The target was an HTH domain-containing protein from Eubacteriales.

Target sequence: MTGKLSTFERRIEILFFIISSKKVTLSELSKRYSVHKNTVYNDITFLGRYAPIRAKSGVNGGIFLMEDYHNRVFRYLSYDEERVLTEIIDTLDQPEKNIVSNIINKFSMPKTAI

Starting nanobody, numbered sequentially along the chain: QVQLQESGGGLVQAGGSLRLSCAASGSTSSIDIMGWYRQAPGKEREQVAGITRFGLTIYADSVKGRFTISRDNDTVYLQMNSLKPEDTAVYYCAAVRVPPGSDSHEPDYWGQGTQVTVSS

This is the structural model for those sequences.
């Protein structure tokens, strides 16, 4: 199978998958990445050192992040914040113009190019 | 360095229950998973159960529904119910530090083992 992920790559993808999901299970991750459940168990265990992962057992159980984790990790400028900074930049002189440009570049939400 | 001390093994009749305990001491802050393995005579050592610091559990299929692992800080417990003669084995407490770049599942630390014998 082409595109087999390294352990590091798989763990990074799992983190982003959990961030974008309400709740996941070891079974779902095992199927998604075509690895044994023990492999994804270790992946989640490792990630739990760095992200606020929680687990609940039982039929409706699963693996999830604390409710506000998205707000803590992916701090992007809002649409309005980016718009206002972009409008202001044309009124600034150097070095302030460069500083504000760098802020926008660092914290602008990822966009699909067309 | 981590030391693991098991207790609670013994002889029990089929259908009975035992509760195993394992206390970890030493440099325990790097331990990600604590759990239990077992080895019956003439067989390879196999994982029975594991639990992370955040409560994610894993069980061997052969014990799921009968055994329950729990953790209180650096002490883990294995409640073994509905015991069968095939559960007879030496049970080892184990501790795992999950490596950042490897899929390895090998425990880094082992206890000395405690015998569990289930008679018919």
């Amino acid at each position: 199978m082409t595109g087999k992920l390294s352990t590091f790559e798989r763990r990074i993808e799992i983190l982003f998958f959990i961030i974008s999901s309400k709740k996941v299970t070891l079974s779902e991750l095992s199927k998604r990445y075509s690895v044994h459940k023990n492999t994804v168990y270790n992946d989640i265990t490792f990630l739990g050192r760095y992200a606020p992962i929680r687990a609940k057992s039982g039929v409706n159980g699963g693996i999830f992040l604390m409710e506000d984790y998205h707000n803590r990790v992916f701090r992007y400028l809002s649409y309005d914040e980016e718009r206002v900074l972009t409008e202001i930049i044309d009124t600034l002189d150097q070095p302030e113009k460069n500083i504000v440009s760098n802020i926008i570049n660092k914290f602008s939400m990822p966009k699909t190019a067309i | 360095q981590v030391q693991l001390q098991e207790s609670g093994g013994g002889l029990v009749q089929a259908g009975g229950s035992l509760r195993l305990s394992c206390a970890a001491s030493g440099s325990t802050s790097s331990i990600d998973i604590m759990g239990w393995y077992r080895q019956a005579p003439g067989k390879e050592r196999e994982q029975v159960a594991g639990i992370t610091r955040f409560g994610l559990t894993i069980y061997a299929d052969s014990v799921k529904g009968r055994f329950t692992i729990s953790r209180d800080n650096d002490t883990v417990y294995l409640q073994m119910n509905s015991l069968k003669p095939e559960d007879t084995a030496v049970y080892y407490c184990a501790a795992v530090r999950v490596p950042p770049g490897s899929d390895s599942h090998e425990p880094d630390y082992w206890g000395q083992g405690t015998q569990v014998t289930v008679s018919s």

All structures and outcomes here were computed, and none has been tested experimentally.

The first trial was V96R, at a CDR3 valine that made no steady contact with the target. The variant ranked higher and became the running best. R96 hydrogen-bonded to target N42, and binder V98 gained contact with target F46, although contacts with target K37 were lost. The longer, polar side chain probably reached a partner that valine could not.

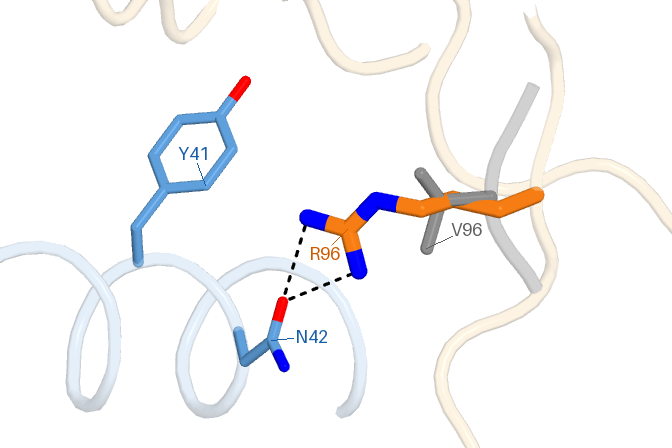
V96R beside target Y41 and N42, with the old side chain in gray, the new one in orange and target residues in blue. In every panel, a dashed line is a polar contact in that particular model; the description keeps to bonds found in a majority of the models.

R97K/H105N changed two CDR3 residues. R97 had rested against the like-charged target R49, while H105 had touched and hydrogen-bonded to target N38 and N42. The ranking held about level, so the running best stayed. K97 sat as the arginine had, and N105 kept only the bond to N42, suggesting that histidine's other contacts added little.

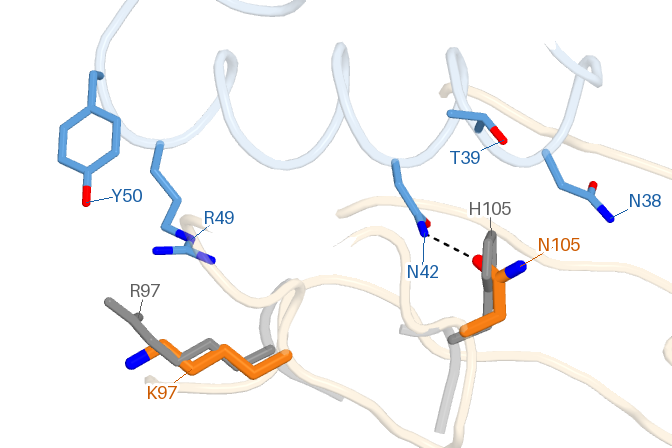
R97K/H105N with target N38, T39, N42 and R49.

V98Q/P100M also lay in CDR3. V98 had contacted target N42, T45 and F46, with a backbone hydrogen bond to R49, and P100 had leaned on target F46. This design was expected to be a much weaker binder, and it could not be placed reliably. Losing valine's nonpolar contact or proline's rigidity may have unsettled the loop.

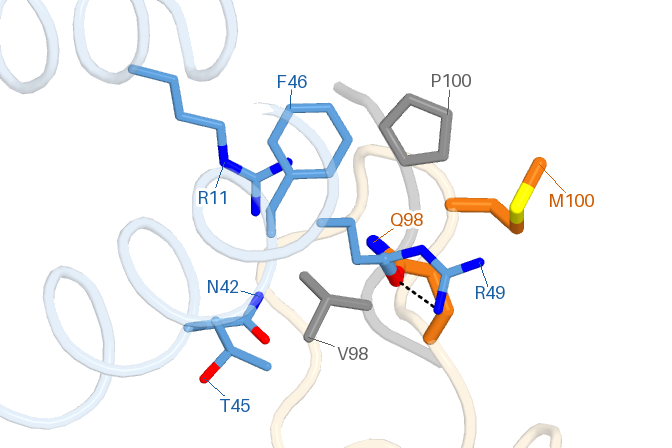
V98Q/P100M with target N42, T45, F46 and R49.

In CDR2, F54W/I58P replaced a phenylalanine lying across target I44, T45, G48, I53 and R54, and an isoleucine against target N38 and Y41. The pair ranked far lower. W54 shifted toward target G48 and R49, P58 touched only Y41, and binder G50 and L56 lost their backbone hydrogen bonds to Y41. The bulkier ring or the proline may have distorted CDR2.

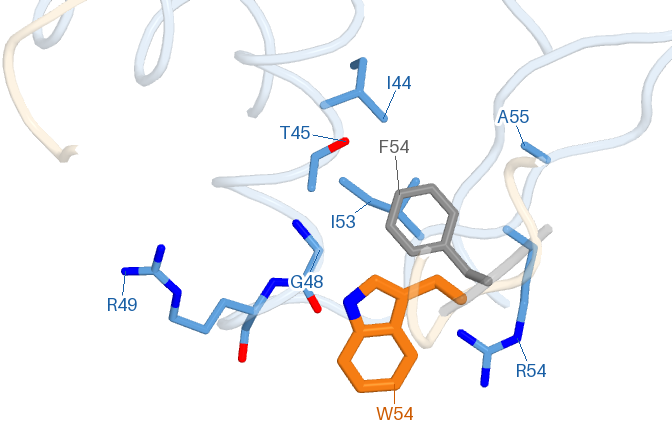
F54W with target I44, T45, G48, R49 and I53.

I33V/F54Y/I58T altered the same two positions along with CDR1's I33, which had sat on target Y41 and T45. A weaker binder was expected from this combination. V33 kept those partners, but Y54 retained only target G48 and T58 only Y41. The thinner CDR2 contact plausibly explained the drop.

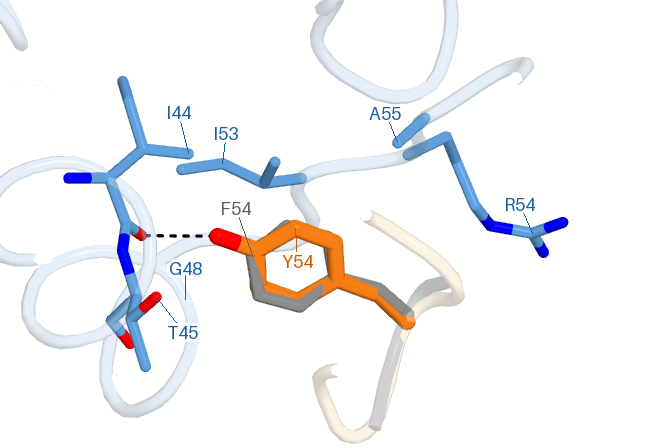
F54Y with target I44, T45, G48 and I53.

F54L/R96Q exchanged the ring over target I44 and I53, together with the arginine bonded to target N42. It ranked far lower and gave no trustworthy binding mode. Glutamine may have undone the earlier gain at position 96, but the leucine's share could not be separated.

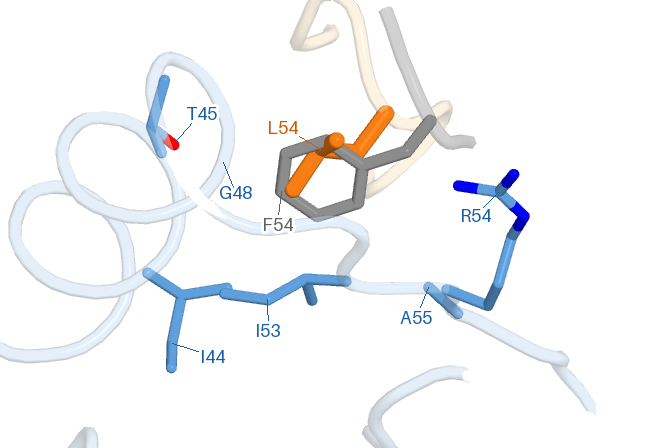
F54L with target I44, T45, G48 and I53.

H105N was then tried alone, again replacing the histidine on target N38 and N42. Its rank was essentially unchanged, and the running best stood. Asparagine still hydrogen-bonded to N42, so the ring appeared dispensable. By comparison, R97K had probably been close to neutral too.

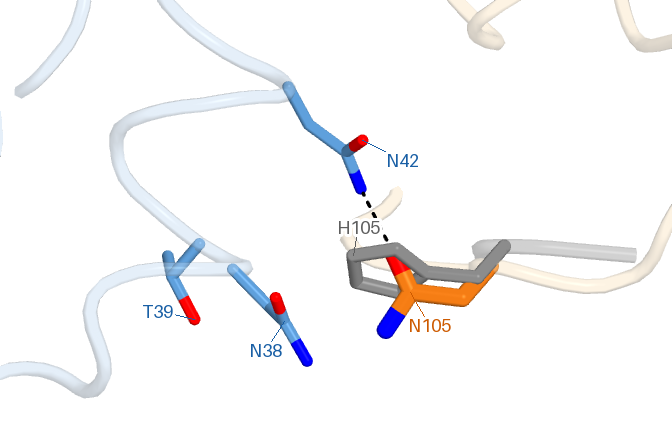
H105N with target N38, T39 and N42.

G55F/L56V changed a CDR2 glycine that grazed target A55 and a leucine nestled among target L26, Y41, I44, A55 and I63. The result was expected to be a far weaker binder, with no dependable placement. Valine may have underfilled this hydrophobic patch, or phenylalanine may have strained a turn that relied on glycine.

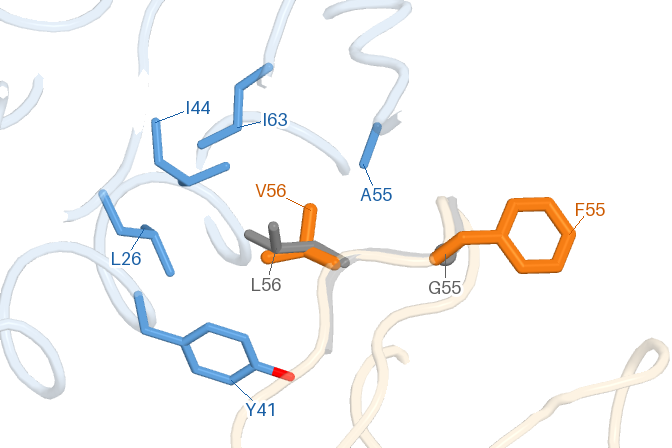
G55F/L56V laid onto the earlier design's pose, with target L26, Y41, I44, A55 and I63.

D32N/F54L/P99G touched every CDR. D32 had formed a salt bridge with target R49, F54 had covered target I44 and I53, and P99's backbone had hydrogen-bonded to target R11. The design ranked much lower, and its position on the target was uncertain. The lost charge, smaller side chain and looser CDR3 could each have contributed.

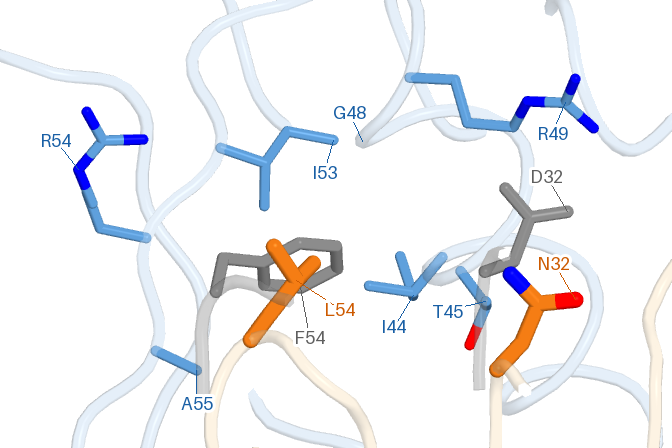
D32N and F54L with target I44, T45, R49 and I53.

T52M/F54Y/G55F concentrated on CDR2, where T52 had rested on target Y41 and T45, F54 had spanned target I44 to R54, and G55 had brushed target A55. It too ranked far lower, without a credible complex. Every replacement was larger than the original, so crowding was a reasonable guess.

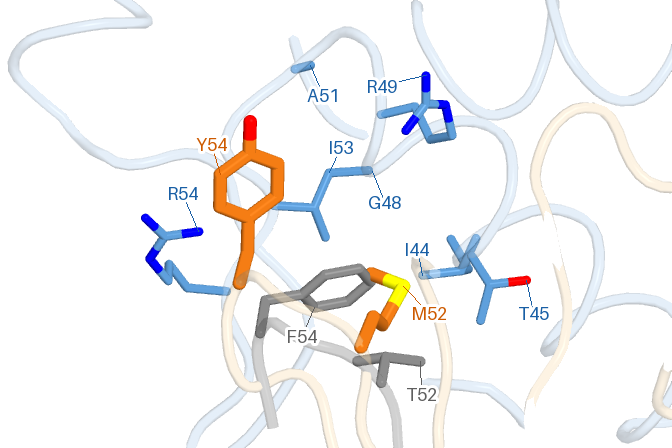
T52M and F54Y with target I44, T45, G48 and I53.

T52D/F54N/H105Y returned to the threonine on target Y41 and T45, the phenylalanine over target I44 and I53, and the histidine on target N38 and N42. This variant was expected to be a stronger binder, and it replaced the V96R design as the running best. D52 hydrogen-bonded to target T45 and, through its backbone, to Y41. N54 only skimmed the target, while Y105 lay against target H36 and N38. Binder Q47 regained a hydrogen bond to target N38, and binder I58 and Y59 engaged target K37. These gains may have outweighed the lost ring. No mutation could be credited alone, but position 54 evidently did not have to be aromatic.

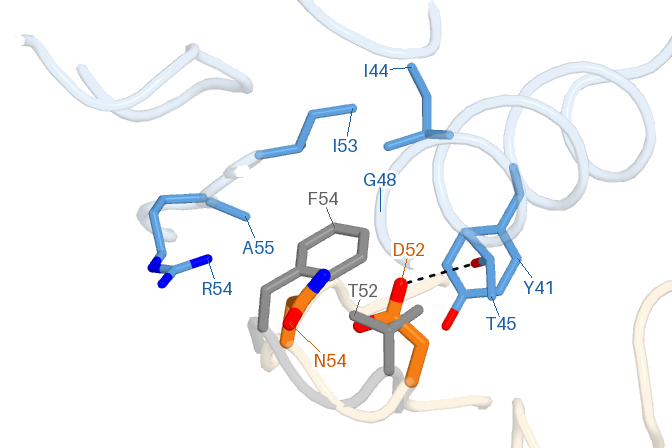
T52D and F54N with target Y41, I44, T45, G48 and I53.

G50D put a side chain on a CDR2 glycine that had only slight contact with target Y41. It ranked about the same and was not kept. D50 pressed against Y41, but binder Y59 and D61 lost their links to target K37, perhaps cancelling any benefit.

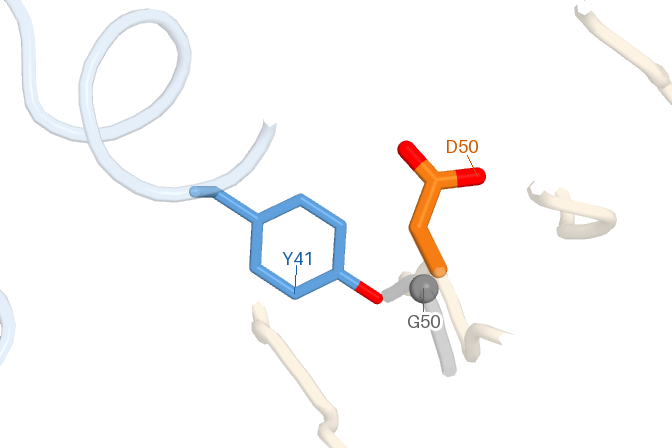
G50D with target Y41.

L56I/P99R altered the leucine on target Y41, I44, A55 and I63, and the proline whose backbone bonded to target R11. The pair ranked higher and was carried forward as the running best. I56 kept leucine's contacts and added target I53 and R54, while R99 preserved the backbone bond. Binder N54 also gained a hydrogen bond to target G48's backbone, and binder S102 one to target R11. Isoleucine's branching may have suited the patch better, although P99R could also have helped.

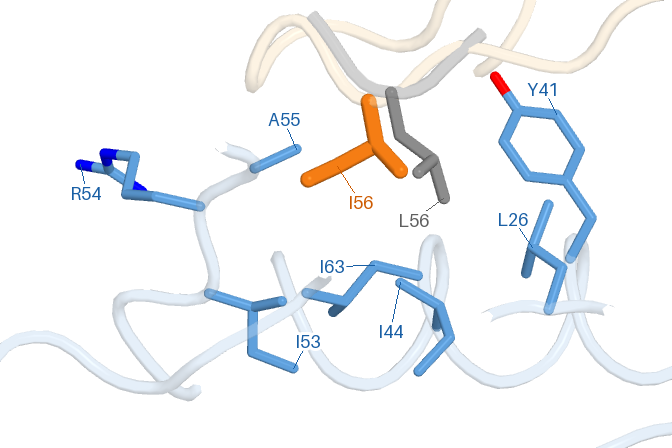
L56I with target Y41, I44, I53, R54, A55 and I63.

I56K changed only that isoleucine, seated between the target's Y41 and I44 and its I53 to A55 strand. A much weaker binder was expected, and no convincing pose emerged. Burying a charge among these largely nonpolar side chains was the likely cost.

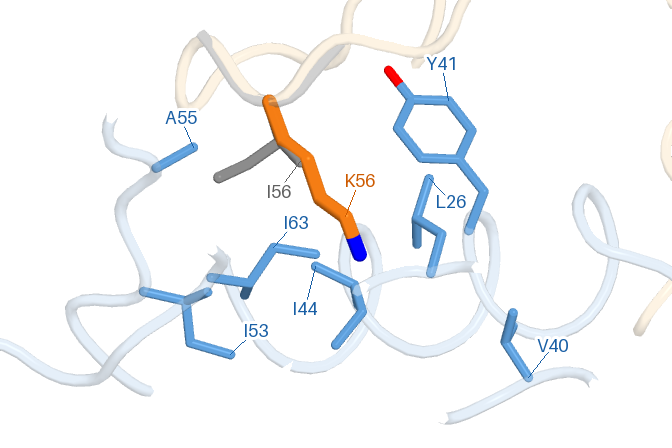
I56K laid onto the earlier design's pose, with target Y41, I44, I53, A55 and I63.

D52E/Y59H replaced the aspartate bonded to target Y41 and T45, and the CDR2 tyrosine whose backbone bonded to target K37. The design ranked far lower and could not be positioned with confidence. Glutamate may have been too long for this spot, as methionine may have been earlier, but neither was tried alone.

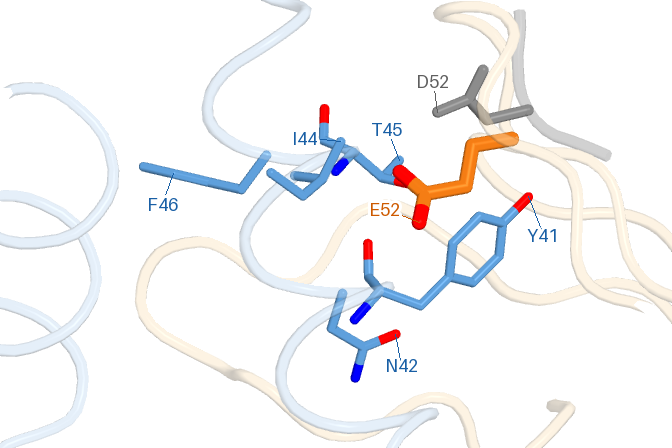
D52E laid onto the earlier design's pose, with target Y41, N42 and T45.

I56L/Y105F restored leucine in place of the isoleucine on the hydrophobic patch and removed the hydroxyl from the tyrosine on target H36 and N38. It ranked lower. F105 kept both partners, whereas L56 lost target I53 and R54, and binder I51 lost its backbone bond to target Y41. This pointed toward isoleucine being the better fit, without excluding a role for the hydroxyl.

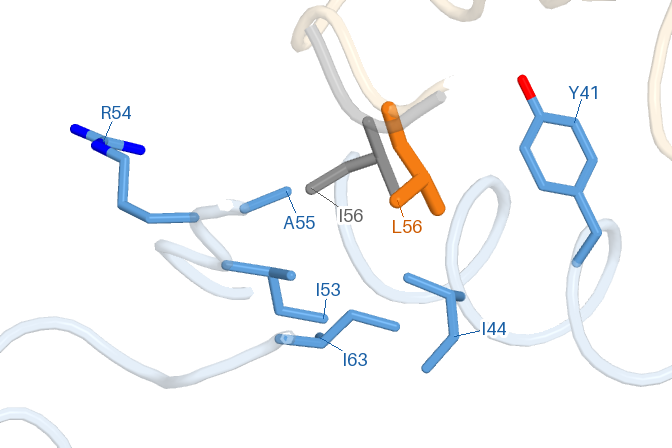
I56L with target Y41, I44, I53, R54, A55 and I63.

Y59Q changed only the tyrosine whose backbone bonded to target K37. The ranking hardly moved, and the running best was retained. Q59 made only glancing contact with K37, and binder D61 lost its salt bridge there, suggesting that this edge of the interface contributed little.

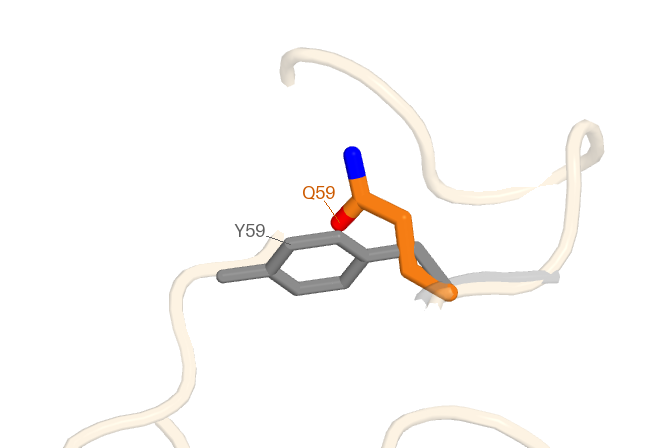
Y59Q, with no target residue close enough to be drawn.

The best design overall carried T52D/F54N/L56I/V96R/P99R/H105Y. It ranked far higher than the start, although its predicted interface was only moderately confident.

Final sequence: QVQLQESGGGLVQAGGSLRLSCAASGSTSSIDIMGWYRQAPGKEREQVAGIDRNGITIYADSVKGRFTISRDNDTVYLQMNSLKPEDTAVYYCAARRVRPGSDSYEPDYWGQGTQVTVSS

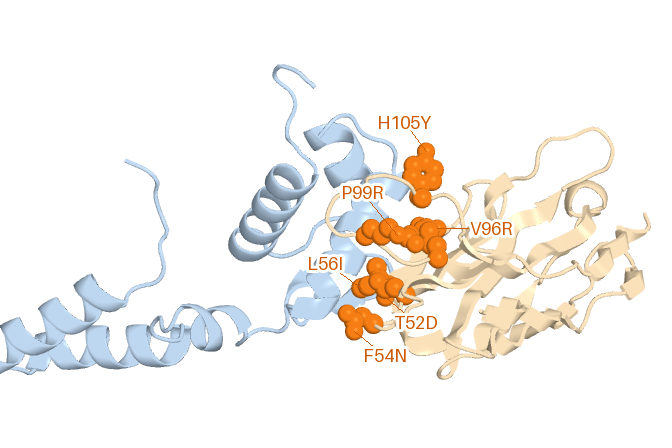
The final complex, with the target in pale blue, the binder in pale orange and side chains that differ from the start as orange spheres.

The predictions favored a binder that gripped the target helix bearing Y41, N42 and T45 with both CDR2 and CDR3. The clearest preferences, each from a single mutation, were for a hydrophobic side chain at binder position 56, against target Y41, I44, A55 and I63, and for arginine at 96, reaching target N42. Isoleucine at 56, aspartate at 52 beside target T45, asparagine at 54 and tyrosine at 105 were favored as parts of combinations. Binder D32 against target R49, I33 and I58 against Y41, and V98 and P100 near F46 looked worth keeping, as did the CDR3 backbone bonds to R11, though none was tested alone. Binder positions 50, 59, 97 and 105 tolerated the limited changes tried. The predictions argued most directly against lysine at 56 and, less certainly, against longer side chains at 52, bulk at 55 and proline at 58.